# An antibody Fv against a Noviherbaspirillum NTF2 family protein

The binder covers a surface where helices, strands and connecting loops meet on its target, a nuclear transport factor 2 family protein from Noviherbaspirillum. The patch mixes charged side chains, hydrophobic ones and exposed backbone.

Target sequence: MYGFELCRQYQDAINKGNLEQIMTLFAENASVSAPLTGRSTARKFHEWLFGTTKETITRLRCVFQSLDNNASLAMQLHYTWILNNGKTLEFDGVMIFEFSADRKTISKLTIIYDTEPIRTHVSQHALAAIR

Starting Fv: VH: EVKLHQSGAELVNPGASVKISCKAPGYTIANNFMEWVKQRPGHGLEWIGEINMKKGVTNYNEKFKDKATFTADTSSNTAYMQLSSLTSDDSAVYYCAKKQARYWGQGTTVTVSS VL: DIELTQSPSSMYASLGERVTITCKASQDITIQVNWFQQKPGKSPKTLIYHATNLGDGVPSRFSGSGSGQDYSLIISSLEFEDMGIYYCLQYYDNPLTFGGGTKLELK

This is the structural model for those sequences.
Amino acid sequence: MYGFELCRQYQDAINKGNLEQIMTLFAENASVSAPLTGRSTARKFHEWLFGTTKETITRLRCVFQSLDNNASLAMQLHYTWILNNGKTLEFDGVMIFEFSADRKTISKLTIIYDTEPIRTHVSQHALAAIR
Amino acid sequence: EVKLHQSGAELVNPGASVKISCKAPGYTIANNFMEWVKQRPGHGLEWIGEINMKKGVTNYNEKFKDKATFTADTSSNTAYMQLSSLTSDDSAVYYCAKKQARYWGQGTTVTVSS
Amino acid sequence: DIELTQSPSSMYASLGERVTITCKASQDITIQVNWFQQKPGKSPKTLIYHATNLGDGVPSRFSGSGSGQDYSLIISSLEFEDMGIYYCLQYYDNPLTFGGGTKLELK
């Protein structure tokens, strides 16, 4: 399964909260498309994430592979976010990974989850900063 | 693996102050908080509070708000805890920790002479 | 403050035995529990975080389970090096609080 090891390394780096380790996994011009924040660079997105949360933990539920030749992967995850004010948010979501041509880095990450239970807890200033 | 390095043991007089340091690794850890924990025999472990090392925001356990003061130096990735007006009750091992007490320093023993 | 009650407070167990240590919270803490081990004169070493996640470099004989108010640390087959004191802690709400500890001794 192409890229599965890279996706697992990313999940581990997120759970450790190591920004520089995360950035080694992304291509130089890689993007992240996510709810609340839209499209941004991988660095800017993860800086926002770690500035907004004390803790981000993901737990893998299932892995899917695309049927096309591009070999995209999706991870179905359970998220736990502990916000800087101590509030805990739990929700399910999907991460969709696209890879560089050499398959050594992530070129695009698309994150999908329901924002309704989350939106009122995320600062408007934090959202504006990433845009 | 996150490795936190604390300053050495302290022997101090009653009424004095002591300042303990805790250095985080040079690479950036996403959670910006450094936490402090007190351990004494018979009293278990007690969370003293935390400081956001980037923004300087502090959250103190109410029990320690008049005893402990947190500061941080972001350029050196070092957090500090000052304990004031020391009494024998302050004799303990003090730990720094990160990621909601997932990673622990080696501990700093403070002994307040009688 | 959220109170954590560990059981048992101490125990003896034999090499190879399955060991279970429990931690009960005074309220639902939604799996925001760490387990750590402390050996005499040593700093704490996290074994399990977020109730079930194995810490870095921790042997697979350690596992965690639970939900709501009730959590367990399990050692599937006890080894000599597993002697020490085991603690749970919660980070659902400030202040962070700790269980009273479970001293594990070999027979």

All structures and binding effects described here are computed predictions, not measurements. Binder residues carry H: or L: for the heavy or light chain, and target residues have no prefix. Numbering runs sequentially along each chain and follows no antibody scheme. Each variant is built on the baseline, the best design so far, and compared with it.

## CDR-H1 and CDR-H3

N to S at position H:31, with R to P at H:102, lowers predicted binding. In the baseline, H:N31 lies against K54 and hydrogen-bonds to its backbone, while H:R102 bonds to the N15 backbone and forms a salt bridge with E55. The variant has no reliable docked arrangement, so its contacts cannot be read. Proline can make neither of the arginine's bonds, but this pair does not separate the two effects.

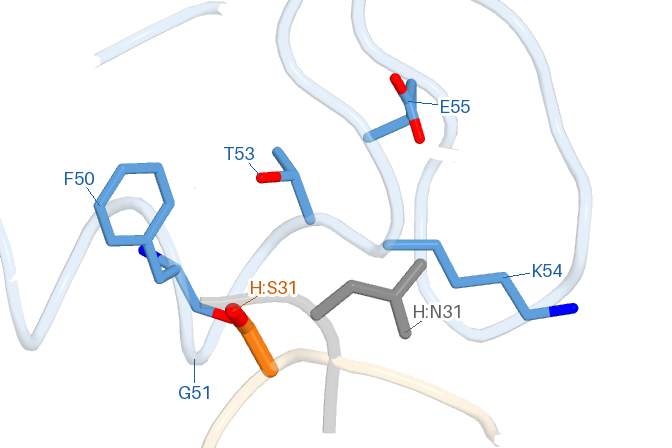
N to S at H:31, overlaid on the earlier pose near F50, K54 and E55, with the old side chain gray, the new one orange and target residues blue. Throughout, dashed lines are the polar contacts of just the one model drawn; only those that persist from model to model count as bonds in the text.

With K to S at position H:99, the design is predicted to be on par with the baseline. The lysine's salt bridge to E55 gives way to a marginal contact, and H:Q100 settles against I82. The bridge may be dispensable because H:R102 also pairs with E55. H:K99 stays.

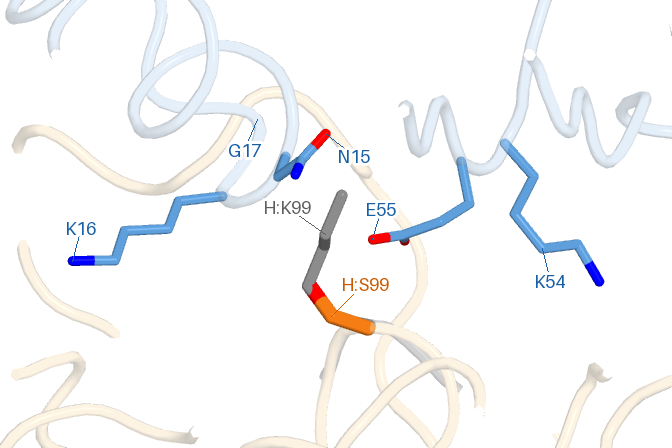
K to S at H:99, with K16, K54 and E55.

## CDR-L2 and the strand at R59

The variant with N to F at position L:53 is expected to gain a great deal of affinity. The asparagine only grazes N15, I57 and R59, whereas the ring rests on I57 and R59. Elsewhere, H:Q100 gains packing with K54, while H:A30 loses its packing with G17 and H:N31 with K54. The benefit plausibly comes from covering the isoleucine and the arginine's aliphatic stem with a broad nonpolar face. This becomes the baseline.

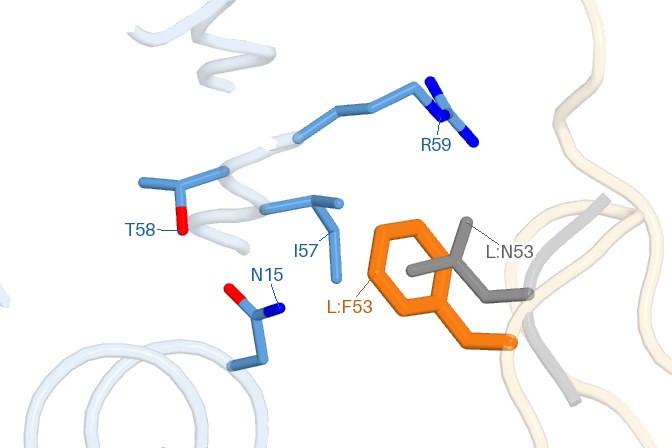
N to F at L:53, with N15, I57 and R59.

Next door, T to D at position L:52 raises predicted binding. A hydrogen bond to R59 becomes a salt bridge, and a carboxylate probably suits the positive guanidinium better than a neutral hydroxyl does. The substitution is kept, so R59 now has both a charged partner and a packing partner.

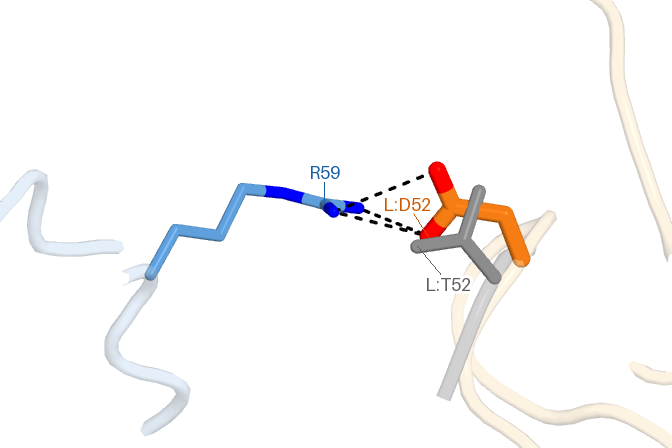
T to D at L:52, with R59.

## Around K54

Q to R at position H:100 makes for a poorer predicted binder. The glutamine has only light contact with K54 and E55 in this baseline, and the arginine packs against K54. Placing a positive charge beside that lysine may cost more than the added contact returns. H:Q100 is retained.

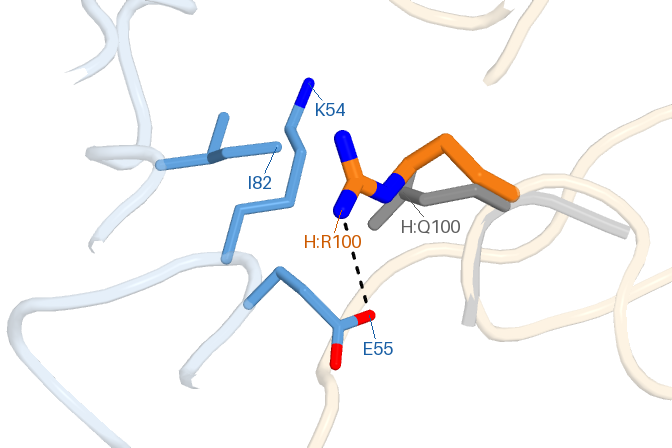
Q to R at H:100, with K54, E55 and I82.

The variant with E to Y at position H:50 is expected to lose affinity sharply. The glutamate forms a salt bridge with K54, while the tyrosine merely brushes K54 and N84. The lysine appears to need its counter-charge, and the larger ring offers little packing in exchange. The baseline stands.

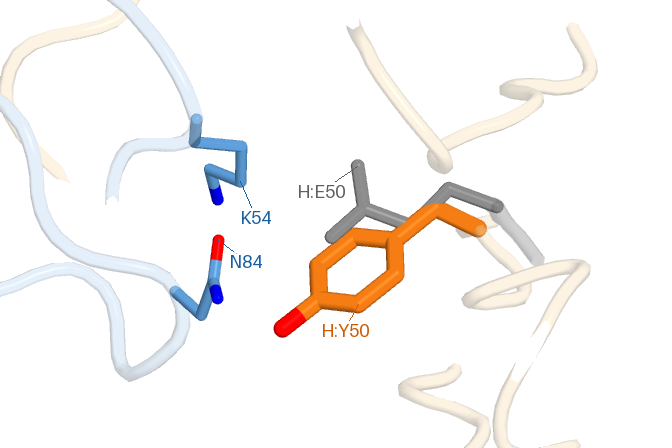
E to Y at H:50, with K54 and N84.

## Loops facing R59, K16 and E55

I to P at position L:31 leaves predicted binding flat. The isoleucine just reaches R59, and the proline has no consistent contact with the target. There seems to be little to lose here, and the substitution is not adopted.

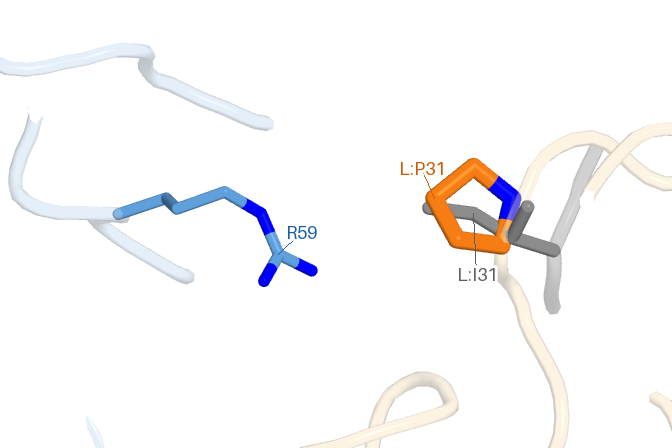
I to P at L:31, with R59.

With Y to F at position H:103, the computed result again matches the baseline. Either ring makes only glancing contact with K16, which suggests the hydroxyl adds little. The tyrosine stays.

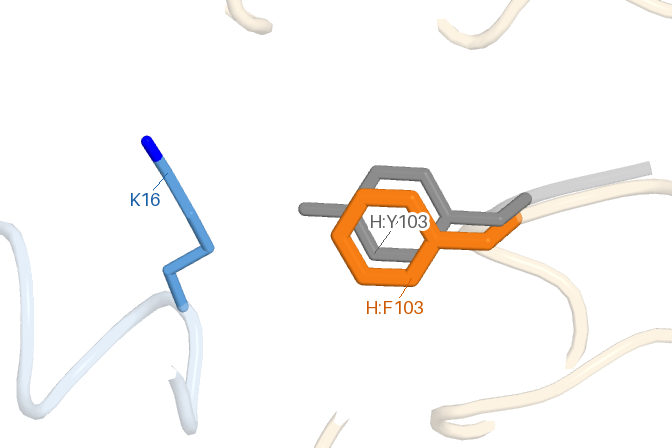
Y to F at H:103, with K16.

The variant combining Q to M at position H:100 and Y to D at H:103 is expected to lose affinity. Methionine packs against K54, and H:K99 gains a hydrogen bond to the K16 backbone. The aspartate, however, forms no lasting target contact, although the ring it replaces is near that lysine. The contacts do not clearly explain the decline or assign it to either substitution. Neither is kept.

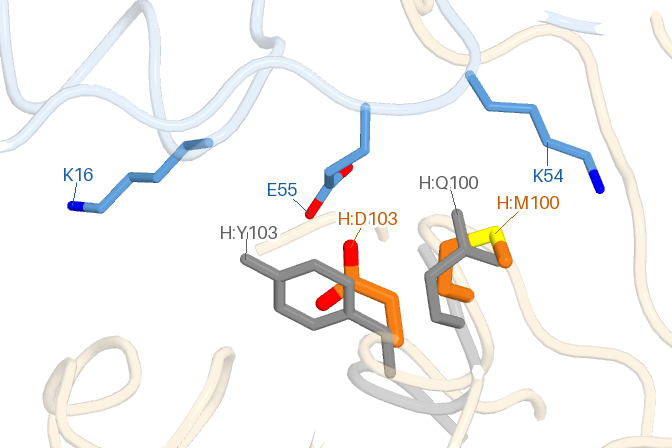
Q to M at H:100 and Y to D at H:103, with K16, K54 and E55.

R to F at position H:102 sends predicted binding far down. The hydrogen bond to the N15 backbone and the salt bridge with E55 both disappear. The ring lies against K16 instead, while L:Y49 gains packing with N15 and K16, and L:Y91 with E55. These added contacts apparently cannot replace a charged donor linking two segments of the target. H:R102 remains.

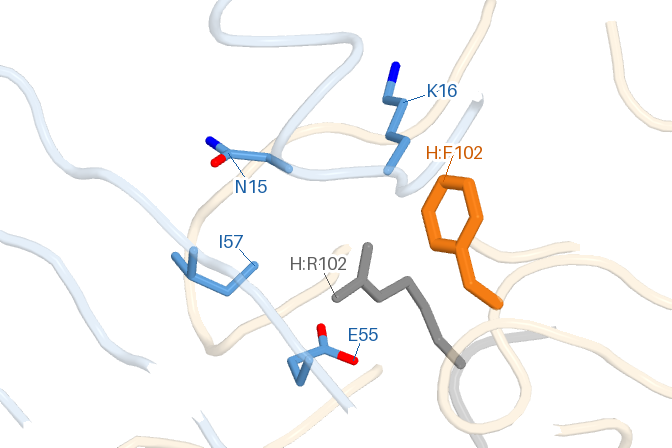
R to F at H:102, with N15, K16 and E55.

## The heavy-chain loops and CDR-L2

F to L at position H:33, together with F to G at L:53, gives a much poorer predicted binder. In the baseline, H:F33 packs against K54 and N84, and L:F53 against I57 and R59. With both rings gone, no dependable binding pose emerges. Lost packing is a reasonable explanation, though each site's share is unknown. The baseline is unchanged.

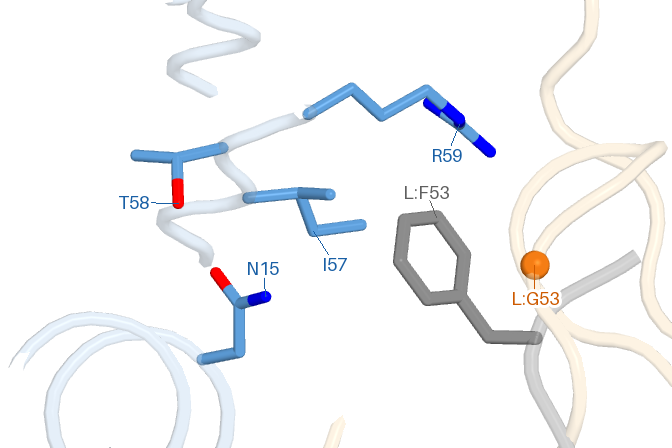
F to G at L:53, with N15, I57 and R59.

The variant with N to S at position H:31 and F to W at H:33 is expected to gain affinity. Serine gives up the hydrogen bond to the K54 backbone and is left at the edge of that residue. Tryptophan keeps the packing with K54 and N84 and adds a hydrogen bond to N84, as its indole NH allows. That bond is a plausible source of the gain, but neither substitution is tested alone. Both enter the baseline. Since H:S31 is tolerated here, the H:102 proline looks the likelier cause of the earlier loss.

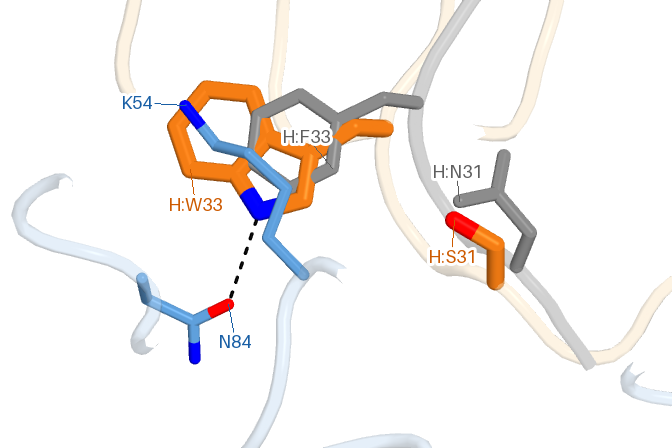
F to W at H:33 and N to S at H:31, with K54 and N84.

R to K at position H:102 holds predicted binding level. Lysine preserves both the N15 backbone bond and the E55 salt bridge. H:A30 gains packing with L19, and H:Y103 and L:Y49 with K16, while L:Q32 loses its hydrogen bond to T88. Taken with the proline and phenylalanine variants, this suggests that the position needs a long, positively charged donor, and either basic residue serves. The baseline keeps arginine.

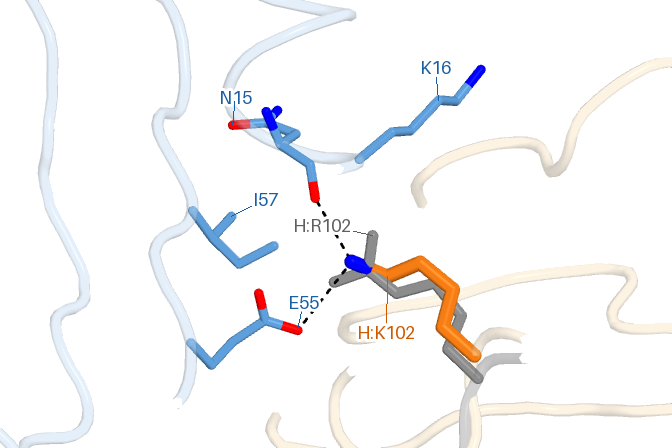
R to K at H:102, with N15, K16 and E55.

With N to S at position H:59 and F to I at L:53, the design is predicted to bind less well. H:59 goes from a faint contact with K54 to no steady contact. Isoleucine only skims N15, I57, T58 and R59, where the ring sits firmly on I57 and R59. L:Y49 also loses its packing with I57, and L:Q32 its bond to T88. Hydrophobicity alone may be insufficient at L:53, although the H:59 substitution could contribute. Neither is carried forward.

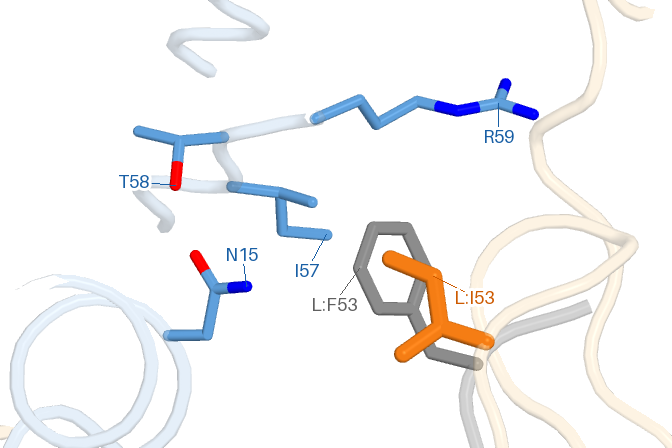
F to I at L:53, with N15, I57 and R59.

## The interface as a whole

The best design carries N to S at H:31, F to W at H:33, T to D at L:52 and N to F at L:53. It is predicted to bind far better than the start, with a confidently modelled interface.

Final Fv: VH: EVKLHQSGAELVNPGASVKISCKAPGYTIASNWMEWVKQRPGHGLEWIGEINMKKGVTNYNEKFKDKATFTADTSSNTAYMQLSSLTSDDSAVYYCAKKQARYWGQGTTVTVSS VL: DIELTQSPSSMYASLGERVTITCKASQDITIQVNWFQQKPGKSPKTLIYHADFLGDGVPSRFSGSGSGQDYSLIISSLEFEDMGIYYCLQYYDNPLTFGGGTKLELK

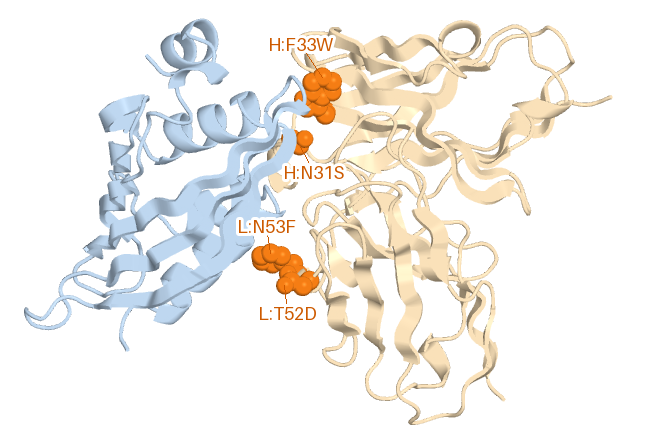
The final complex, with the target pale blue, the binder pale orange and side chains that differ from the start as orange spheres.

The predictions favor an aromatic ring at L:53 over I57 and R59, with an acid at L:52 to pair with R59. K54 is served in a similar way, by glutamate at H:50 and a ring at H:33. Tryptophan there also bonds to N84, though its advantage is seen only alongside H:S31. At H:102, arginine or lysine links the N15 backbone to E55.

Around these positions, H:Y27 and H:A30 make backbone bonds to the G17 to E20 segment, L:D56 pairs with K16, L:Y49 and L:H50 cover I57, and L:Y91 rests on I82. No substitution tests those residues. Serine at H:99, proline at L:31 and phenylalanine at H:103 are tolerated without predicted benefit.

The predictions argue against trading the charges at H:50 or H:102 for aromatic bulk, placing arginine at H:100 beside K54, or replacing the L:53 ring with a smaller side chain.